# Minibinder variants against a Streptomyces tetratricopeptide repeat protein

The target was a tetratricopeptide repeat protein from Streptomyces.

Target sequence: MSRAAIFLPVPAAVPEFLGHRIEDLRHTLRAGRREEALAAARTISDELAESHGPLHNYTLHALELVAFCAQIAGYPAMATDVSVYTAAAWQRLLAATHHQIRRQARNGAASWLTVTDAHDAVRTETALLTLLQSVYGKNHPSTPFVERRLNAITGGDQEAARNALRATGPALLIKP

Starting binder sequence: MTPEKRKSHAKELRENPPPKRELWVFYSVFNPTIDDDEFPKTMEKWNEMVENGATHDELIDFLF

Co-folded model of the target and the binder:
């Protein structure tokens, strides 16, 4: 019986030294061990950041994998943070219209739309909106979508939630 | 992505359905060439369908 594989968001040409780790991660996800897969993806990205630098092509693709694994492990706010960070990192390397930037911005927005915790939604919203405006322009309709979703999550208390967050300190980023 | 890969992804999602709101994430991840002008329209329609109780199959048919 042929089975459709669960596709991972990895580039077509995975470096040979990572091949076994990517396959192990795929098997881990198929076994439903989502926390383990996330931990493995994070370890890969950390090691690549150390060996090749935080803005290296390999490191950024590993962060895309971290975001995907975070999403399916049930951490949509982390997935949003990593996607937004990764899109901003791609912007430093690629032409402004490059599909990698747009793809990660869309992935960040998609993950953010699955956030249900009001604090998490408020915490991640500013960086997401800044990114979306940077990628798509100030008048892009994704902005009112984010605002409407935030209002639904907070029950209309989004200003109170933003004010409370400002009073307690700066926004947190999960990774450099 | 090719039409064949879209059909394969849709089949996998029907067989192993994630929560409805996560379907949008799979669509975004596996469709790297989404038109910038179409993205917000699709996002708005998708969100409306989810809030109005669309089934997994209806959402997959819309996205894939």
């Amino acid at each position: 019986m042929s089975r459709a594989a669960i596709f991972l968001p990895v580039p077509a040409a995975v470096p040979e030294f990572l091949g076994h780790r990517i396959e192990d991660l795929r098997h881990t996800l198929r076994a439903g061990r989502r926390e383990e897969a996330l931990a493995a993806a994070r370890t890969i990205s950390d090691e690549l950041a150390e060996s090749h630098g935080p803005l290296h092509n390999y490191t950024l693709h590993a962060l895309e994998l971290v975001a995907f694994c975070a999403q399916i492990a049930g951490y949509p706010a982390m997935a949003t943070d990593v996607s937004v960070y990764t899109a901003a990192a791609w912007q430093r390397l690629l032409a402004a219209t490059h599909h990698q930037i747009r793809r990660q911005a869309r992935n960040g927005a998609a993950s953010w739309l699955t956030v249900t915790d009001a604090h998490d939604a408020v915490r991640t919203e500013t960086a997401l909106l800044t990114l979306l405006q940077s990628v798509y322009g100030k008048n892009h309709p994704s902005t009112p979508f984010v605002e409407r979703r935030l209002n639904a999550i907070t029950g209309g208390d989004q200003e109170a939630a933003r004010n409370a967050l400002r009073a307690t300190g700066p926004a947190l980023l999960i990774k450099p | 992505m090719t039409p064949e890969k879209r059909k394969s992804h849709a089949k996998e999602l029907r067989e192993n359905p994630p929560p409805k709101r996560e379907l949008w994430v799979f669509y975004s991840v596996f469709n790297p060439t989404i038109d910038d002008d179409e993205f917000p329209k699709t996002m708005e329609k998708w969100n409306e369908m989810v809030e109005n109780g669309a089934t997994h199959d209806e959402l997959i048919d819309f996205l894939f």

Nothing here was measured: all structures and binding effects were computational predictions.

## 1. S8E/P40W

The first mutant changed S8 in binder helix 1 and P40 in helix 3. Their original contacts were unknown, since the starting design could not be placed reliably on the target. According to the model, S8E/P40W likely enhanced binding greatly, and it became the current lead.

W40 nestled against target A109, L132, Y136, H140 and S142, while E8 only grazed target A5. Replacing proline with a large aromatic plausibly supplied an anchor, although neither change was tried alone.

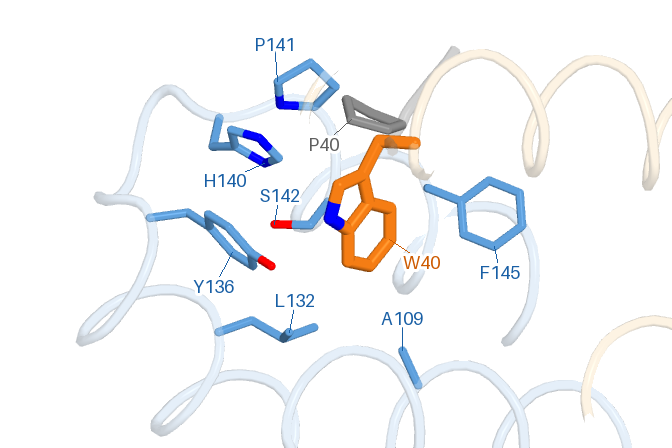
P40W beside target A109, L132, Y136, H140 and S142, with the old side chain gray, the new one orange and target residues blue. In every panel, a dashed line is a polar contact in that particular model; the text counts only contacts that most of the models share.

## 2. V25K/S28L

In binder helix 2, V25 rested against target Q71 and A110, and S28 hydrogen-bonded to target N107. V25K/S28L was worth noting because it severely impaired predicted binding. The lead stayed.

K25 kept the valine's partners and hydrogen-bonded to target S111, but L28 lost the N107 bond, and binder V29 left target P9 and F68. Longer side chains may have kept the helix from seating closely.

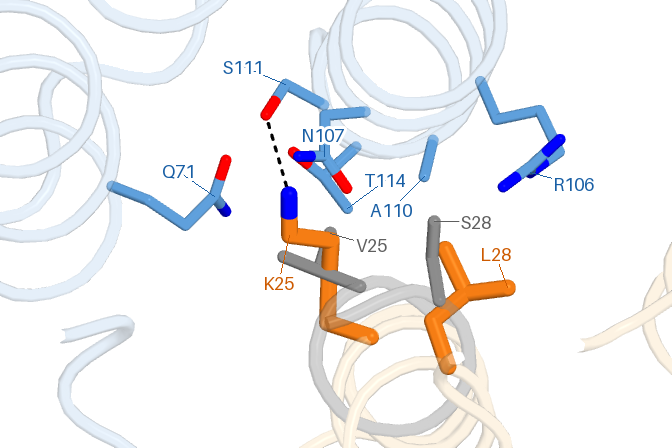
V25K/S28L with target Q71, R106, N107, A110 and S111.

## 3. F26S/I34L

Binder F26, in helix 2, lay against target F68 and I72, and loop residue I34 against target R106. Following F26S/I34L, predicted affinity decreased relative to the current lead, and the mutant was dropped.

S26 merely brushed target A4, while L34 made a backbone hydrogen bond to R106. Some contacts formed elsewhere, but binder S28 lost its bond to target N107. Removing a ring from a hydrophobic patch probably contributed.

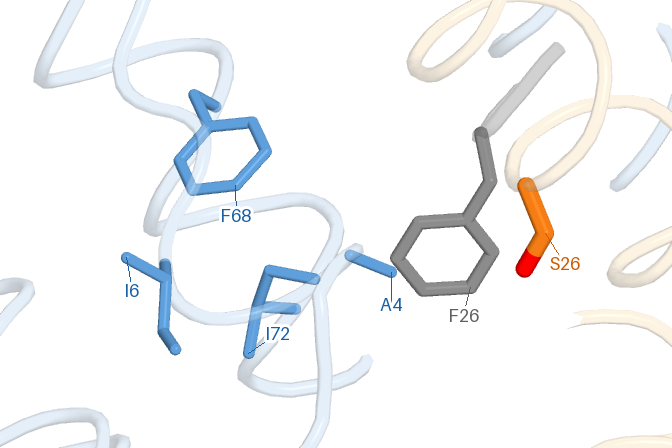
F26S with target A4, I6, F68 and I72.

## 4. W40M/N47Y

In binder helix 3, W40 contacted target A109, L132, Y136, H140 and S142, and N47 contacted target F145. The model indicated that W40M/N47Y likely diminished binding greatly, so the lead stood.

No dependable bound arrangement emerged. Flexible methionine may have been a poor substitute for the broad indole, though crowding by the new tyrosine was also possible.

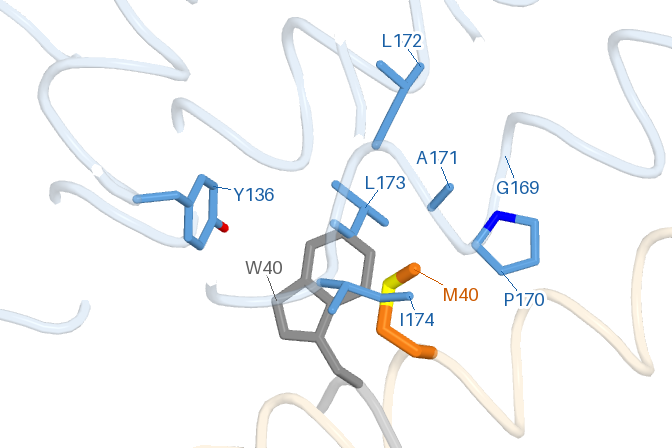
W40M with target Y136 and the stretch from G169 to I174.

## 5. E22R/D36L

Binder E22, in helix 2, skimmed target Q71, I72 and T114. D36, in helix 3, formed salt bridges with target R102 and R106 and a hydrogen bond to target Y136. E22R/D36L merited a look because it sharply weakened modelled binding. It was discarded.

The mutant could not be placed with confidence. Leucine cannot pair with arginines as aspartate does, which suggested a cause, but R22 also brought positive charge toward an arginine-rich target.

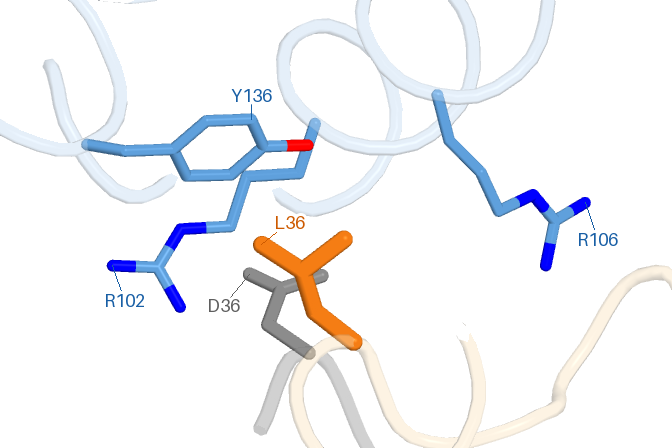
D36L with target R102, R106 and Y136.

## 6. V25Q/F26W

On binder helix 2, V25 touched target Q71 and A110, and F26 touched target F68 and I72. After V25Q/F26W, computed affinity fell far below that of the current lead, which was retained.

W26 kept the phenylalanine's partners and added target F7, but Q25 lost A110, and binder V29 lost target P9. Added bulk, or a polar group in place of valine, may have spoiled the fit.

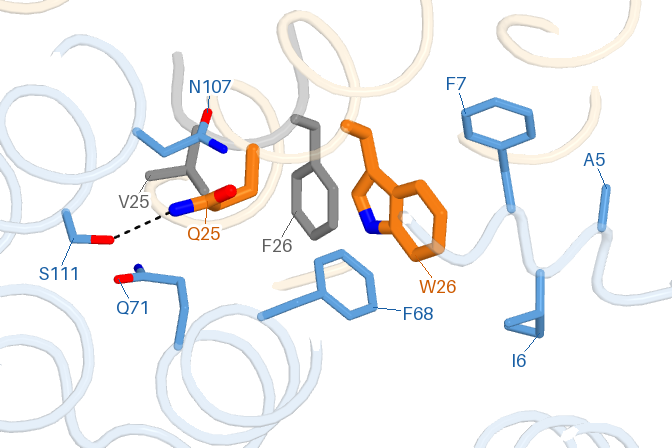
V25Q/F26W with target F7, F68, Q71, N107 and S111.

## 7. F26H/I34R

This mutant again replaced binder F26, which met target F68 and I72, and loop residue I34, which met target R106. By the model's account, F26H/I34R likely reduced binding greatly. Neither change was kept.

H26 contacted target A4 instead of the hydrophobic patch, and R34 scarcely reached R106. Histidine's polarity and repulsion between arginines were both plausible costs.

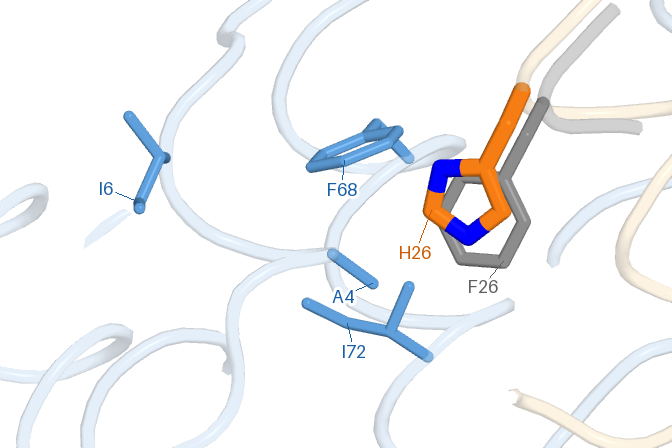
F26H with target A4, I6, F68 and I72.

## 8. F26D/E44D

Binder F26 covered target F68 and I72, while E44, in helix 3, formed a salt bridge with target R148. F26D/E44D was notable for a steep loss of predicted binding, leaving the lead unchanged.

No reliable complex was obtained. A carboxylate facing hydrophobic residues seemed the likelier problem, although shortening E44 was not examined separately.

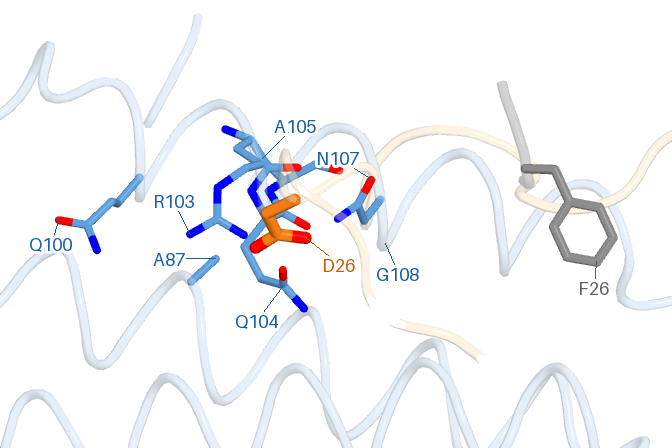
F26D, laid onto the earlier design's pose, with target Q100, R103, Q104 and N107.

## 9. W24M

W24, in binder helix 2, pressed against target A110 and L113. With the current lead as reference, predicted affinity increased greatly following W24M. This mutant became the lead, carrying S8E/P40W with it.

M24 made only slight contact with A110, but hydrogen bonds appeared from binder E22 to target Q71 and from binder W40 to target Y136. The slimmer side chain may have let the surrounding interface settle better.

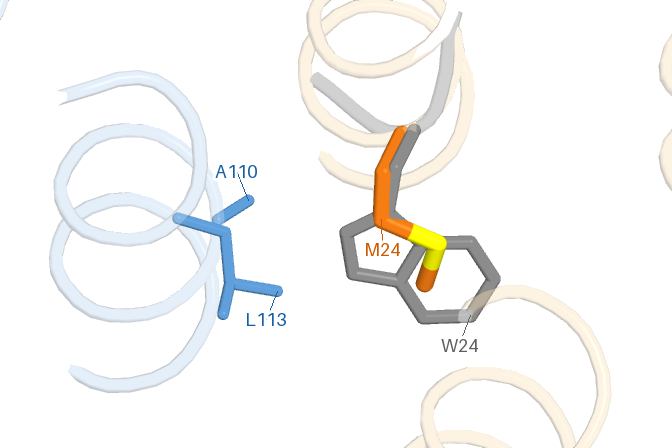
W24M with target A110 and L113.

## 10. H9V/N16W

Binder H9, in helix 1, leaned on target F7, and loop residue N16 lightly touched target M1 and R3. From what the model said, H9V/N16W likely had little effect on binding. The lead stayed.

V9 retained F7, and W16 lay along R3, which binder E12 no longer contacted. That exchange may have brought no net benefit.

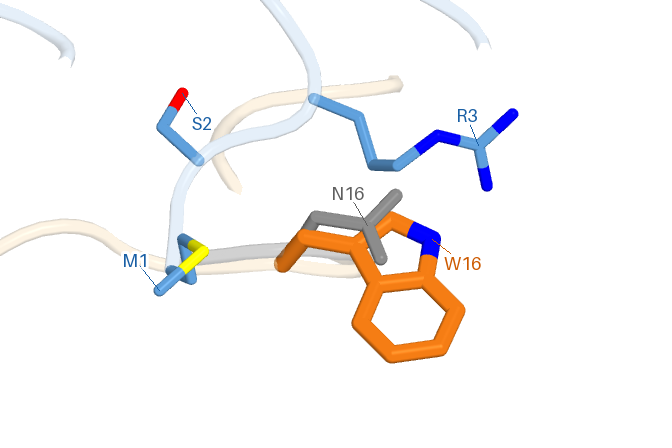
N16W with target M1, S2 and R3.

## 11. H9I/W46F

Binder H9 contacted target F7, and W46, in helix 3, contacted target L113. H9I/W46F deserved attention because it improved predicted binding. Both changes entered the current lead.

I9 and F46 kept those partners, and binder R21 and M24 now also reached L113. Binder F26 lost target I72, and E44 lost its salt bridge to target R148. The smaller ring may have made room around L113, though isoleucine could also have suited F7 better.

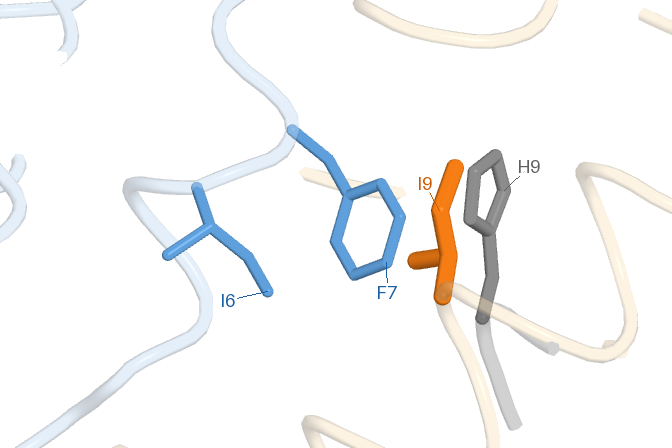
H9I with target I6 and F7.

## 12. E22Q/D57E

Binder E22 hydrogen-bonded to target Q71, while D57, in helix 4, had no consistent target contact. Predicted affinity was roughly maintained following E22Q/D57E, which was not carried forward.

Q22 bonded to the Q71 backbone, and E57 remained unengaged. A negative charge at binder position 22 appeared unnecessary.

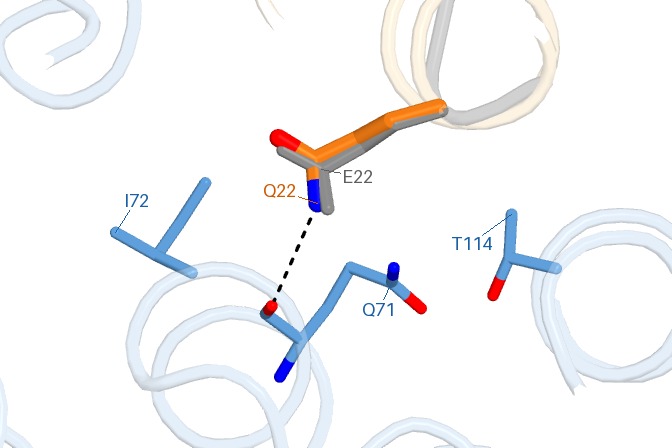
E22Q with target Q71, I72 and T114.

## 13. K5E/M43L

K5, in binder helix 1, had no lasting target partner, whereas M43, in helix 3, touched target A109, A110, L113 and F145. The model suggested that K5E/M43L left binding about the same, and the lead held.

E5 was likewise unengaged, and L43 retained only F145. The contacts did not explain why this cost so little.

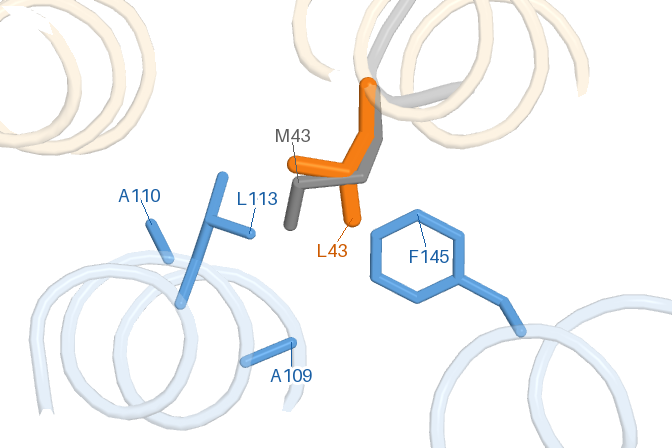
M43L with target A109, A110, L113 and F145.

## 14. E8D/E12N

In binder helix 1, E8 lacked a stable contact, while E12 touched target A4 and F7 and hydrogen-bonded to the A4 backbone. E8D/E12N was of interest because it hardly moved predicted binding. It was not adopted.

D8 reached F7, N12 shifted to target R3, and binder F30 lost target L8 and P9. The target's N-terminal segment seemed to accept alternative arrangements.

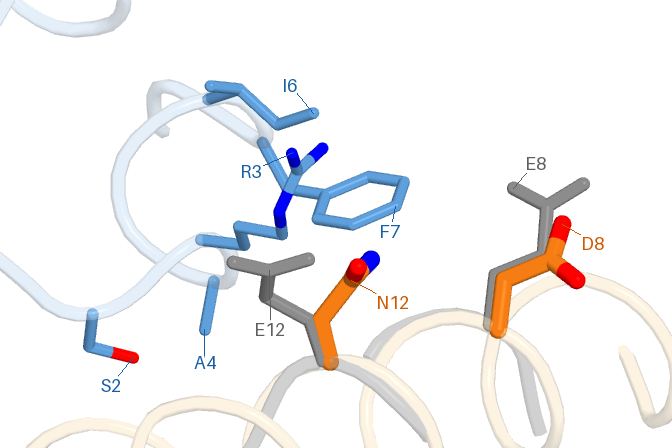
E8D/E12N with target R3, A4, I6 and F7.

## 15. N16H/F30L

Binder N16 touched target M1, and F30, in helix 2, spanned target F7, L8, P9 and F68. Following N16H/F30L, expected affinity stayed near that of the current lead, which was kept.

H16 moved to target R3, and L30 held only F7. Binder F26 regained target I72, perhaps offsetting the lost packing.

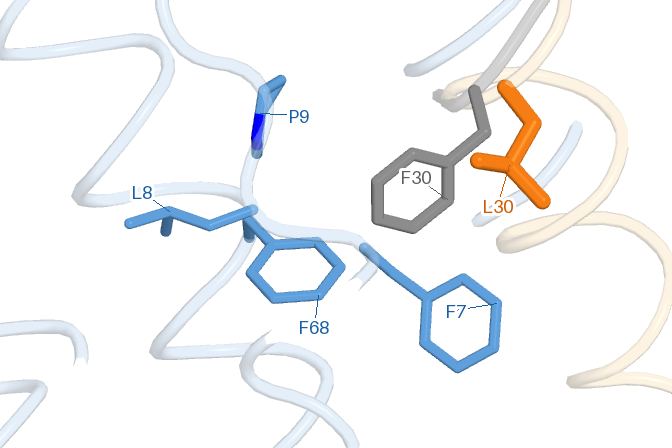
F30L with target F7, L8, P9 and F68.

## 16. F30L/E44Q

The same change at binder F30 was paired with one at E44, which by now rested on target F145. In the model, F30L/E44Q likely had no appreciable effect on binding, so the lead remained.

L30 again kept only target F7, and Q44 stayed on F145. Neither the ring nor the charge appeared essential.

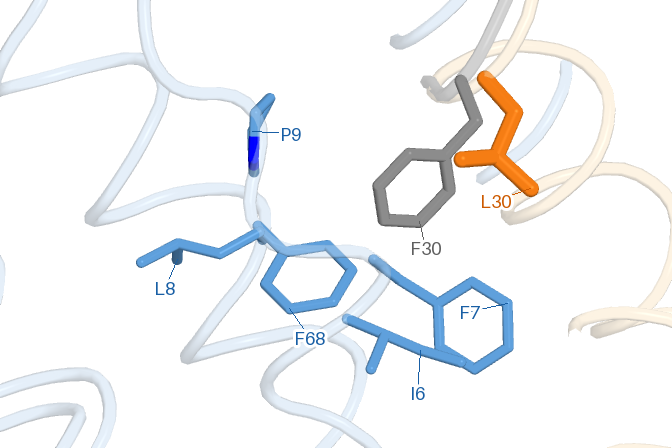
F30L with target I6, F7, L8, P9 and F68.

## 17. N16Q/E22H

Binder N16 lay against target M1, and E22 hydrogen-bonded to target Q71. N16Q/E22H was informative in leaving computed binding essentially level. It was set aside.

Q16 contacted target S2 and R3, with a backbone hydrogen bond to S2. H22 preserved a bond to Q71 and touched target T114, suggesting that different polar groups could serve there.

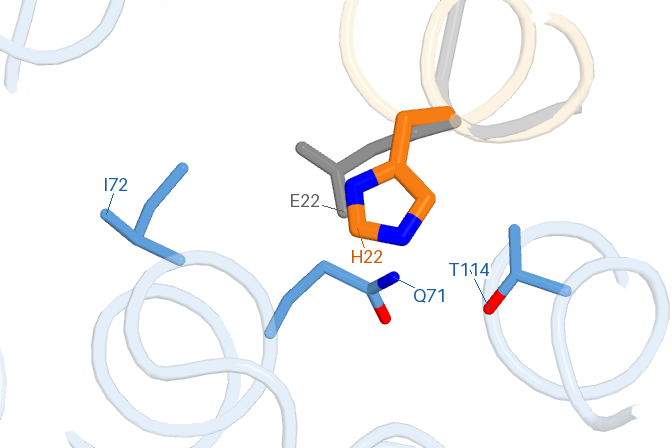
E22H with target Q71, I72 and T114.

## 18. E12K

Binder E12 contacted target F7 and bonded to the backbone of target A4. Relative to the current lead, modelled affinity was about maintained after E12K, and the change was not kept.

K12 lost that bond and lay against target I6 and F7. Tolerance of the reversal implied that charge mattered little here.

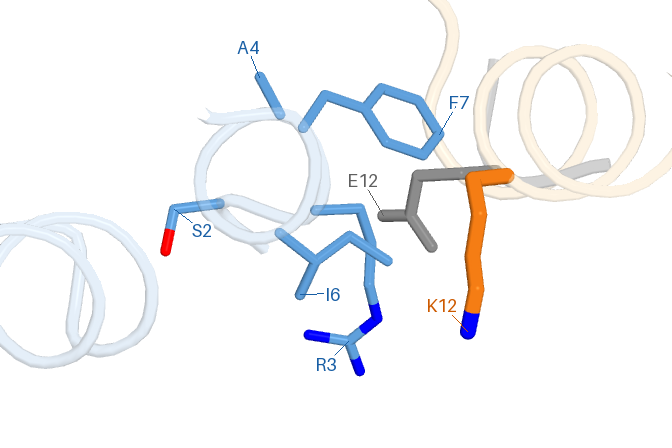
E12K with target R3, A4, I6 and F7.

## 19. T33E/E44Q

Binder loop residue T33 grazed target R106, and E44 touched target F145. According to the model, T33E/E44Q likely made little difference to binding, and the lead stood.

E33 stayed at the fringe of R106, and Q44 only brushed target F145 and R148. The new acid formed no salt bridge, probably because it was poorly placed.

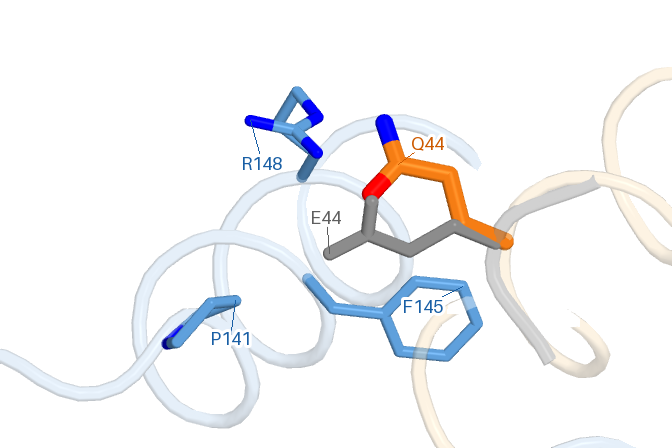
E44Q with target P141, F145 and R148.

## What the predictions favored

The best design overall was mutant 11, carrying S8E/H9I/W24M/P40W/W46F. It had a confidently modelled interface and was predicted to bind far better than the start.

Final binder sequence: MTPEKRKEIAKELRENPPPKRELMVFYSVFNPTIDDDEFWKTMEKFNEMVENGATHDELIDFLF

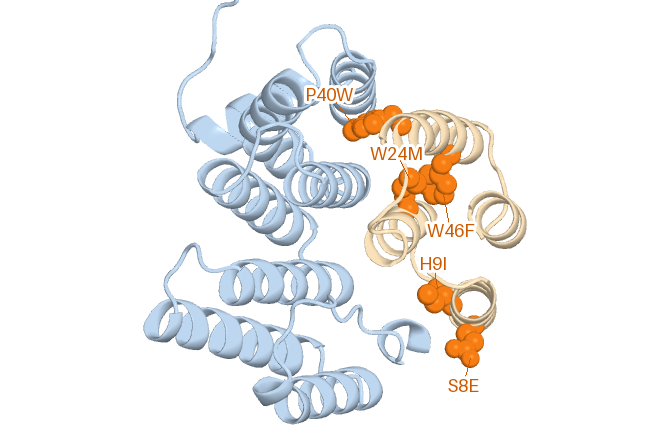
The whole final complex, with the target pale blue, the binder pale orange and side chains that differ from the start as orange spheres.

On binder helix 3, the predictions favored tryptophan at 40, beside target L132 and Y136, and aspartate at 36, facing target R102 and R106. On helix 2, they favored compact valine at 25, serine at 28 bonding to target N107, and phenylalanine at 26 against target F68. These preferences were all inferred from paired changes.

Near target L113, moderately sized hydrophobics fared better than tryptophan, clearly at binder position 24 and possibly at 46. Binder positions 12 and 16 were permissive, 22 accepted glutamine or histidine, 30 and 43 accepted leucine, and 44 needed no charge.

The predictions disfavored mutants with polar or oversized residues at binder position 26, longer side chains at 25 and 28, or the loss of W40 or D36.